# Nanobody design against bacterial glutamine--fructose-6-phosphate aminotransferase

The target is bacterial glutamine--fructose-6-phosphate aminotransferase [isomerizing].

Target sequence (possibly a single domain): MANVVGSTLACEADDVLYTRAGPEIAVCSTKAFVTQLAALTMLATHLGQARGTLEARRVAELIRGLRGLPARAQAALDLEPAVVALAEHLLATEDAFFIGRGLDYPVAMEGSLKLKEISYVHSEALAAGELKHGTLALVTPGACVIAIGTQPDVIEKTVSNIQEVRARGAEVVGIATEDTAKTLSPHVDRLLTVPAVDPLLAPAVAVIPLQLLAYHVARLRGHDVDQPRNLAKSVTVE

Starting nanobody (numbered sequentially, not by an antibody scheme): QVQLVESGGGLVQAEGSLRLSCLVSGDDISDYSMGWYRQAPGKQREFVARITKGGVPNYADSVRGRFTISKDNSKKTLYLQMGSLQPEDTAVYYCRLGFPPDYWGQGTQVTVSS

All structures and binding effects described here are computed predictions, and none has been measured.

## 1. G54R/R96K

The candidate G54R/R96K ranks far worse than the starting design, which remains the current lead. In that design, binder G54 in CDR2 only grazes target P186, while binder R96 in CDR3 forms a salt bridge with target E171. The mutant cannot be placed reliably on the target. Arginine adds bulk where there was no side chain, and lysine keeps the charge at 96 but has a shorter reach. This candidate cannot separate the two effects.

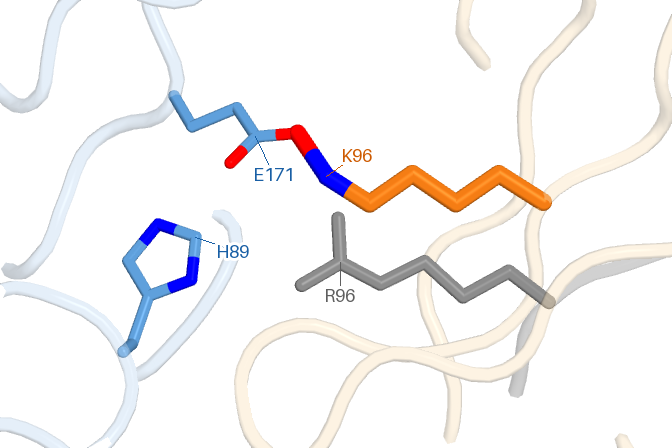
R96K beside target H89 and E171, with the old side chain in gray, the new one in orange and target residues in blue. Each close-up shows one of several predicted models, with close polar atoms joined by dashes; the discussion ignores those that don't recur across predictions.

## 2. G54L

G54L alone is predicted to bind far worse and is discarded. Although the glycine makes little contact with target P186, replacing it leaves no dependable model of the complex. Glycine fits tight spaces and allows backbone angles that other residues disfavor, so the CDR2 turn may need it for either reason. The same could explain the result for G54R/R96K.

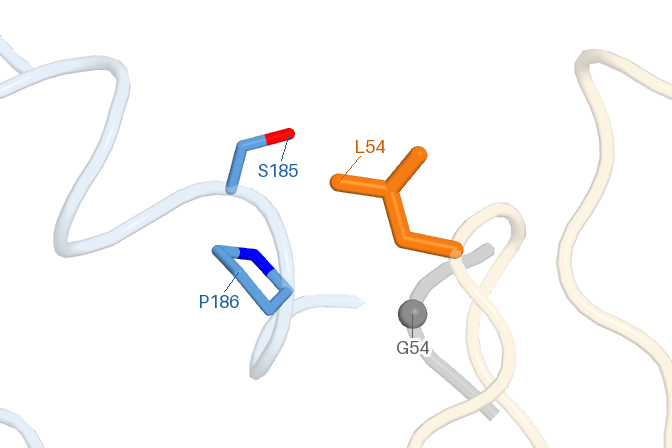
G54L with target S185 and P186.

## 3. P100F

P100F, in CDR3, is predicted to improve binding and becomes the current lead. The proline rests against target A85, L86 and R190, and its backbone hydrogen-bonds to R190. Phenylalanine keeps all of these contacts and also reaches target V173. The larger ring probably fills more of the hydrophobic patch where the target helix carrying A85 and L86 meets the neighboring strands.

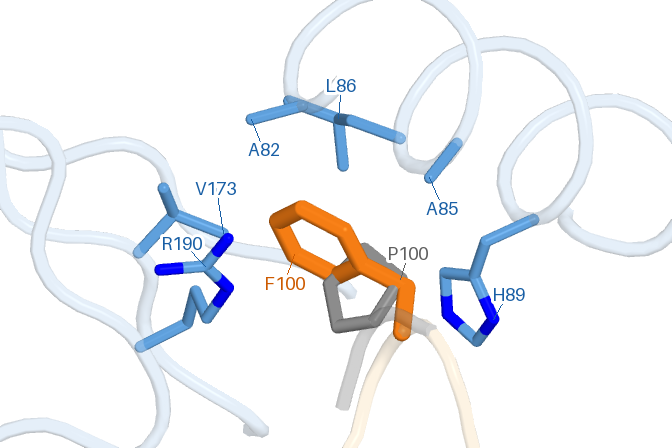
P100F among target A85, L86, H89, V173 and R190.

## 4. R50K/F99Y

With R50K/F99Y, predicted affinity decreases sharply, and neither mutation is kept. In the current lead, binder R50 in CDR2 forms salt bridges with target E171 and D189 and hydrogen-bonds to the target backbone at G169 and A170. Binder F99 in CDR3 lies against target H89, E171, V173, D189 and R190.

The candidate has no trustworthy bound structure to compare. Lysine may be unable to reproduce arginine's spread of hydrogen bonds, or the tyrosine hydroxyl may fit poorly in a crowded site.

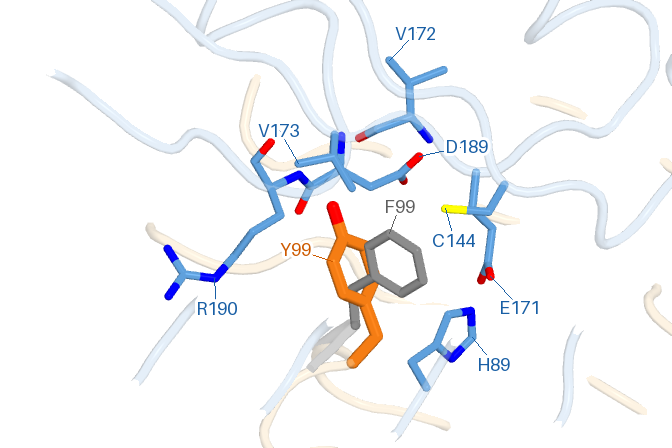
F99Y laid onto the current lead's pose, with target H89, E171, V173, D189 and R190.

## 5. V56Y

The CDR2 mutation V56Y ranks better and joins P100F in the current lead. Valine only brushes target R166, P186 and H187. Tyrosine settles against P186 and H187, and its backbone hydrogen-bonds to R166. Nearby, binder K53 gains contact with target S185, and binder G54 gains a backbone-to-backbone hydrogen bond with target P186. Aromatic rings pair well with proline and histidine, and this one seems to help seat the whole loop on that helical stretch of the target.

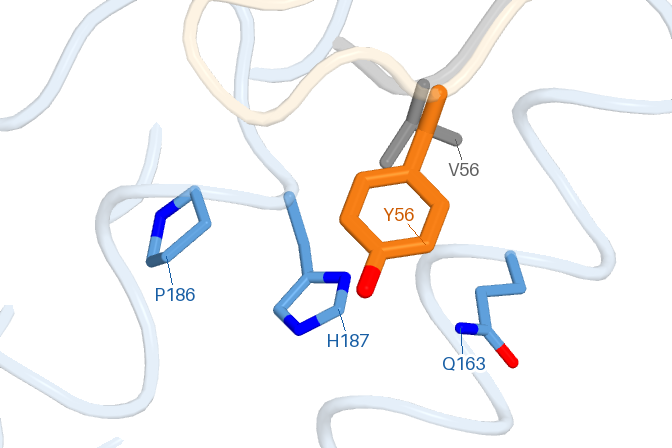
V56Y near target Q163, P186 and H187.

## 6. S33T/R50N

S33T/R50N is expected to hurt binding greatly, so the current lead stands. At position 33 in CDR1, threonine touches and hydrogen-bonds to target D189 as serine does, although the bond is no longer to the backbone. The larger change is at 50, where asparagine hydrogen-bonds to target R166 but gives up the salt bridges to target E171 and D189 and the bond to G169. Binder Y37 also loses its hydrogen bond to E171, and binder N58 loses part of its contact with R166. Removing a positive charge from this acidic patch is the likelier cause, though S33T may contribute.

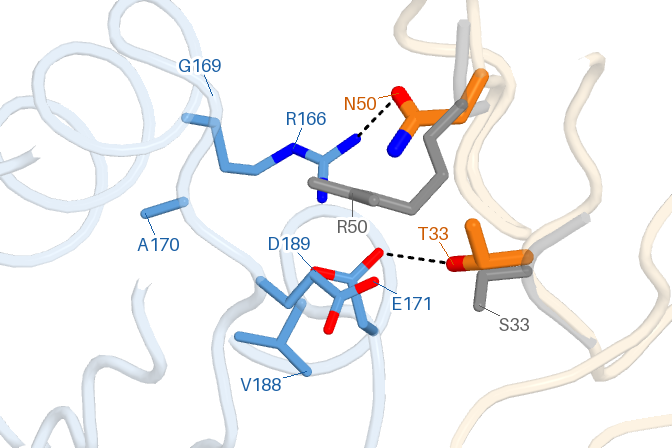
S33T and R50N with target R166, G169, E171 and D189.

## 7. S33R

S33R is predicted to impair binding severely and is dropped. Serine sits against target D189 and hydrogen-bonds to its backbone, whereas the arginine variant yields no reliable complex. A positive charge might seem well matched to an aspartate, but serine's backbone bond implies a close approach. There is probably too little room for so long a side chain.

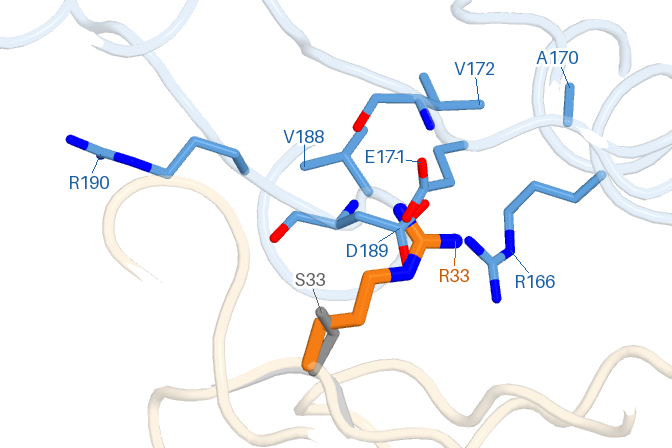
S33R superimposed on the current lead's pose, with target E171, V188, D189 and R190.

## 8. N58D

N58D, in CDR2, ranks far worse and is not carried forward. Asparagine lies against target R166 and hydrogen-bonds to both its side chain and its backbone. Aspartate stays in contact and forms a salt bridge, but it lacks the amide that can donate a hydrogen bond to a backbone carbonyl.

Binder R50 also shifts toward R166, losing its bond to target G169 and its close packing with target E171, and binder Y37 loses its bond to E171. The new charge pair apparently fails to make up for the disturbed polar network.

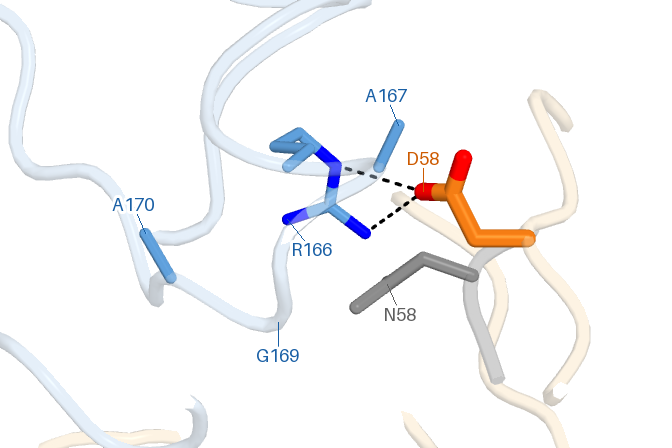
N58D beside target R166, A167, G169 and A170.

## 9. Y56S

Predicted affinity falls steeply with Y56S, so the tyrosine stays. The mutation removes the ring that covers target P186 and H187, and no convincing binding mode emerges. Together with the gain from valine to tyrosine, this suggests that position 56 benefits from a broad nonpolar surface, which serine cannot supply.

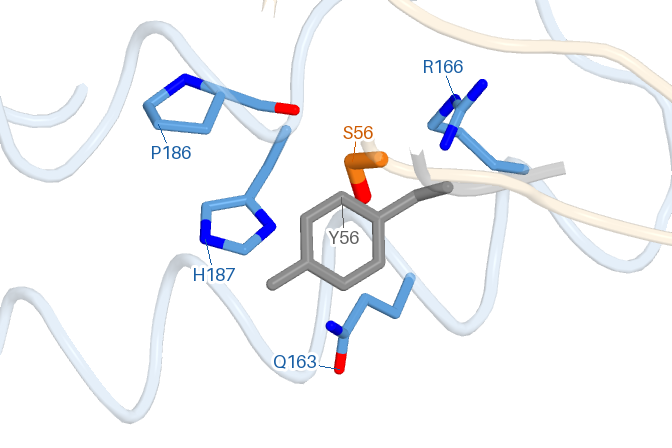
Y56S with target Q163, R166, P186 and H187.

## 10. S33D/G54N

The S33D/G54N candidate is predicted to bind much worse and is set aside. In the current lead, binder S33 and G54 hydrogen-bond to the target backbone at D189 and P186, respectively. The candidate's placement is too uncertain to show new contacts. Aspartate at 33 would put a negative charge beside D189, and asparagine replaces a glycine that already appears sensitive to substitution. Either could account for the loss.

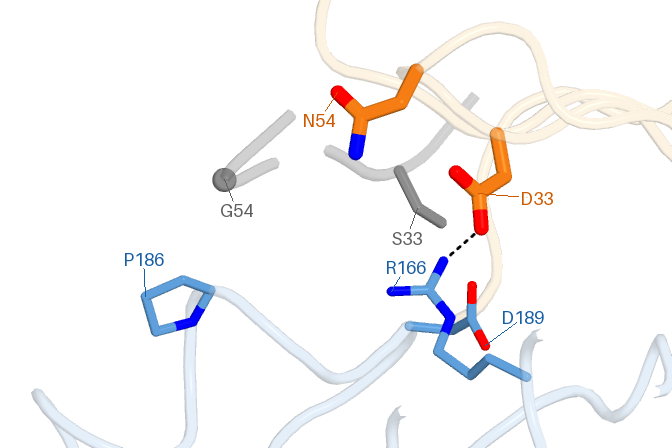
S33D and G54N with target R166, P186 and D189.

## 11. K53I/F99M

K53I/F99M is predicted to bind better, and both mutations enter the current lead. In CDR2, lysine 53 touches and hydrogen-bonds to target S185. Isoleucine gives up that bond but fits against target S185, V188 and D189, and its backbone hydrogen-bonds to the backbone of V188. In CDR3, methionine 99 keeps phenylalanine's contacts with target H89, E171, V173 and R190, but no longer reaches D189.

The gain comes despite the loss of three polar links: binder Y37 to target E171, binder R50 to target D189, and binder R64 to the backbone of target A167. Closer packing at 53 is a plausible reason, but neither mutation is tested alone, so the credit belongs to the pair.

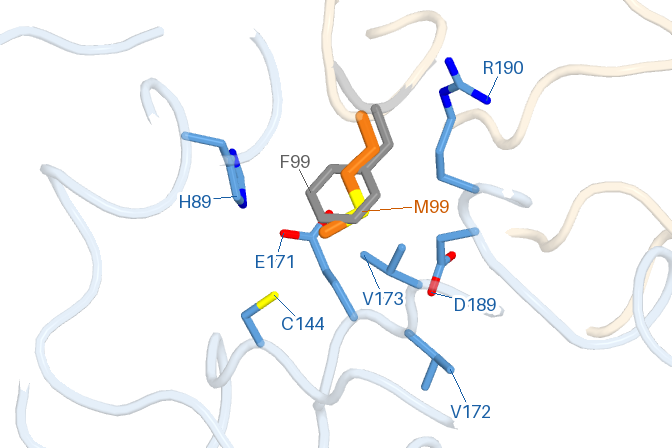
F99M among target H89, E171, V173, D189 and R190.

## 12. R50L

R50L is expected to hurt binding badly, and the current lead keeps its arginine. That residue forms a salt bridge with target E171 and a hydrogen bond to the backbone of target G169. A leucine side chain can make neither, and the variant finds no well-defined position on the target. Although R50 lies near the like-charged target R166, its polar contacts seem to outweigh any repulsion. The candidates carrying lysine or asparagine here are consistent with this reading.

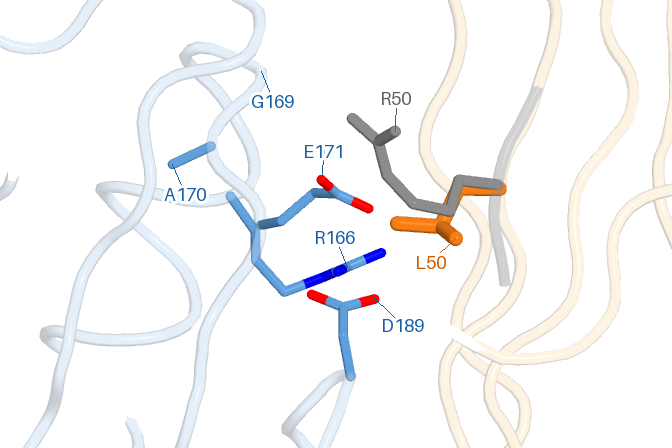
R50L laid onto the current lead's pose, with target R166, G169, E171 and D189.

## 13. F100Y

F100Y ranks far below the current lead and is rejected. Tyrosine retains the contacts with target A85 and L86 and the hydrogen bond from its backbone to target R190. It now touches and hydrogen-bonds to target H89, but loses the packing against V173 and R190, and binder M99 also comes away from R190. The hydroxyl probably steers the ring toward a polar partner and out of the hydrophobic patch. Of the three residues tried here, only phenylalanine reaches V173.

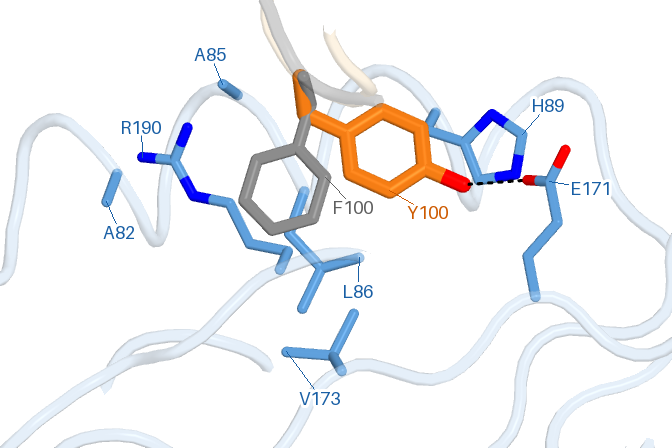
F100Y among target A85, L86, H89, V173 and R190.

## 14. I51L

I51L, in CDR2, leaves predicted affinity about the same, and the current lead is retained. Both isoleucine and leucine make only glancing contact with target R166 and D189. Binder R50 regains its salt bridge with D189, with no evident benefit. A neutral result is reasonable for an exchange of similar hydrophobic residues that contribute little to the interface.

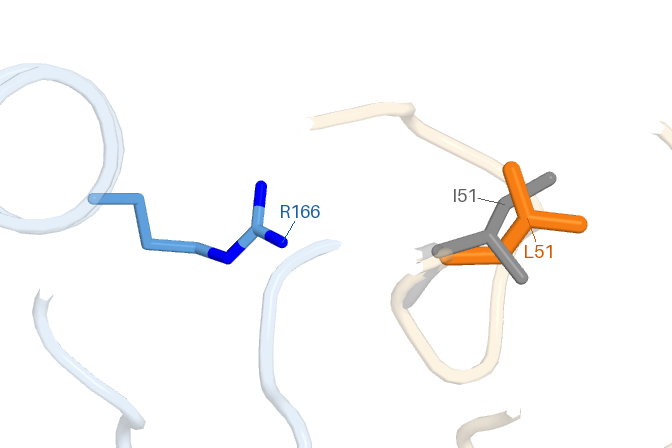
I51L with target R166.

## 15. P101A

The CDR3 mutation P101A is predicted to impair binding strongly and is not adopted. Proline only skims target A85, yet the alanine variant cannot be modelled on the target with confidence. The contacts do not explain so large an effect. Proline restricts the backbone, so it may hold the loop in a shape that presents binder M99 and F100.

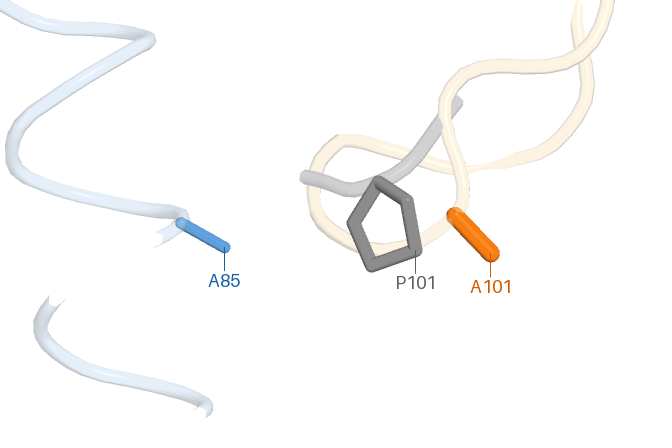
P101A superimposed on the current lead's pose, with target A85.

## 16. T52S/P101I

T52S/P101I ranks far worse, leaving the current lead unchanged. Binder T52 in CDR2 nestles against target R166, H187 and V188 and hydrogen-bonds to the backbone of target P186. Serine keeps the bond but, lacking the methyl group, loses the packing. Isoleucine at 101 makes no consistent target contact, and neighboring binder F100 loses its backbone hydrogen bond to target R190. That fits a structural role for the proline, although either mutation may contribute.

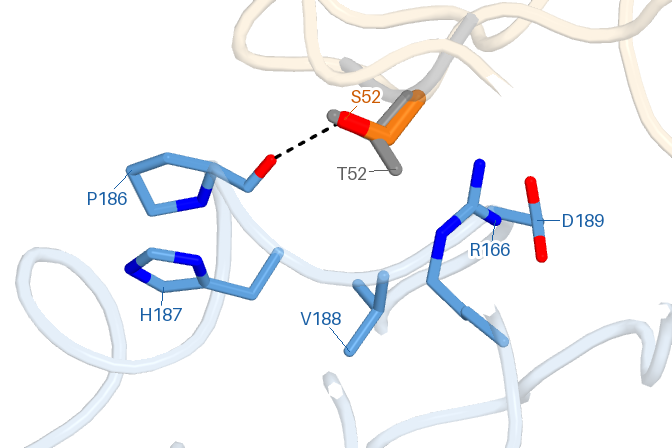
T52S with target R166, P186, H187 and V188.

## Final design

The best design carries K53I/V56Y/F99M/P100F. It ranks far better than the starting nanobody, and its interface is predicted with confidence.

Final sequence: QVQLVESGGGLVQAEGSLRLSCLVSGDDISDYSMGWYRQAPGKQREFVARITIGGYPNYADSVRGRFTISKDNSKKTLYLQMGSLQPEDTAVYYCRLGMFPDYWGQGTQVTVSS

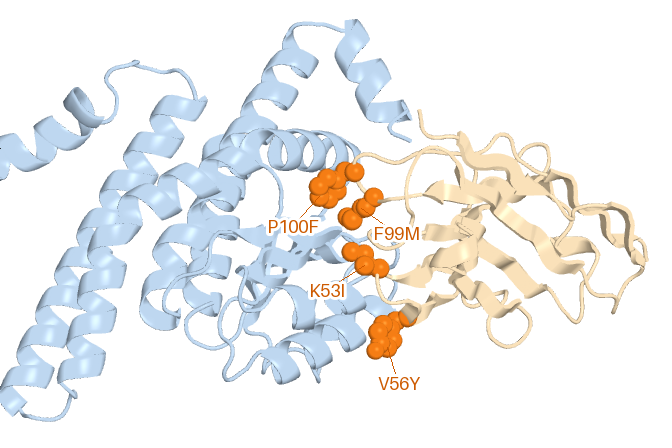
The final complex, with the target in pale blue, the binder in pale orange and the side chains that differ from the start as orange spheres.

## What the target wants from a binder

The predictions favor two areas of nonpolar packing around a polar center. In CDR3, they favor phenylalanine at 100 against target A85, L86, V173 and R190. In CDR2, they favor an aromatic ring at 56 over target P186 and H187. Isoleucine at 53, against target S185, V188 and D189, and methionine at 99, against target H89, E171, V173 and R190, are favored as a pair.

In the polar center, the preferred residues are arginine at 50 for target E171 and G169, asparagine at 58 for the backbone of target R166, and a small serine at 33 beside target D189. Binder R96, which pairs with E171, and T52, which contacts target R166, H187 and V188, also look worth keeping, though each is changed only alongside another mutation. Binder G54 and P101 appear to support loop shape, while position 51 tolerates leucine.

The predictions disfavor replacing that glycine or proline, removing the arginine at 50, putting a charge at 33 or an acid at 58, shrinking 56 to serine, and adding a hydroxyl to the ring at 100. A new salt bridge or hydrogen bond is not expected to help here when it displaces existing packing.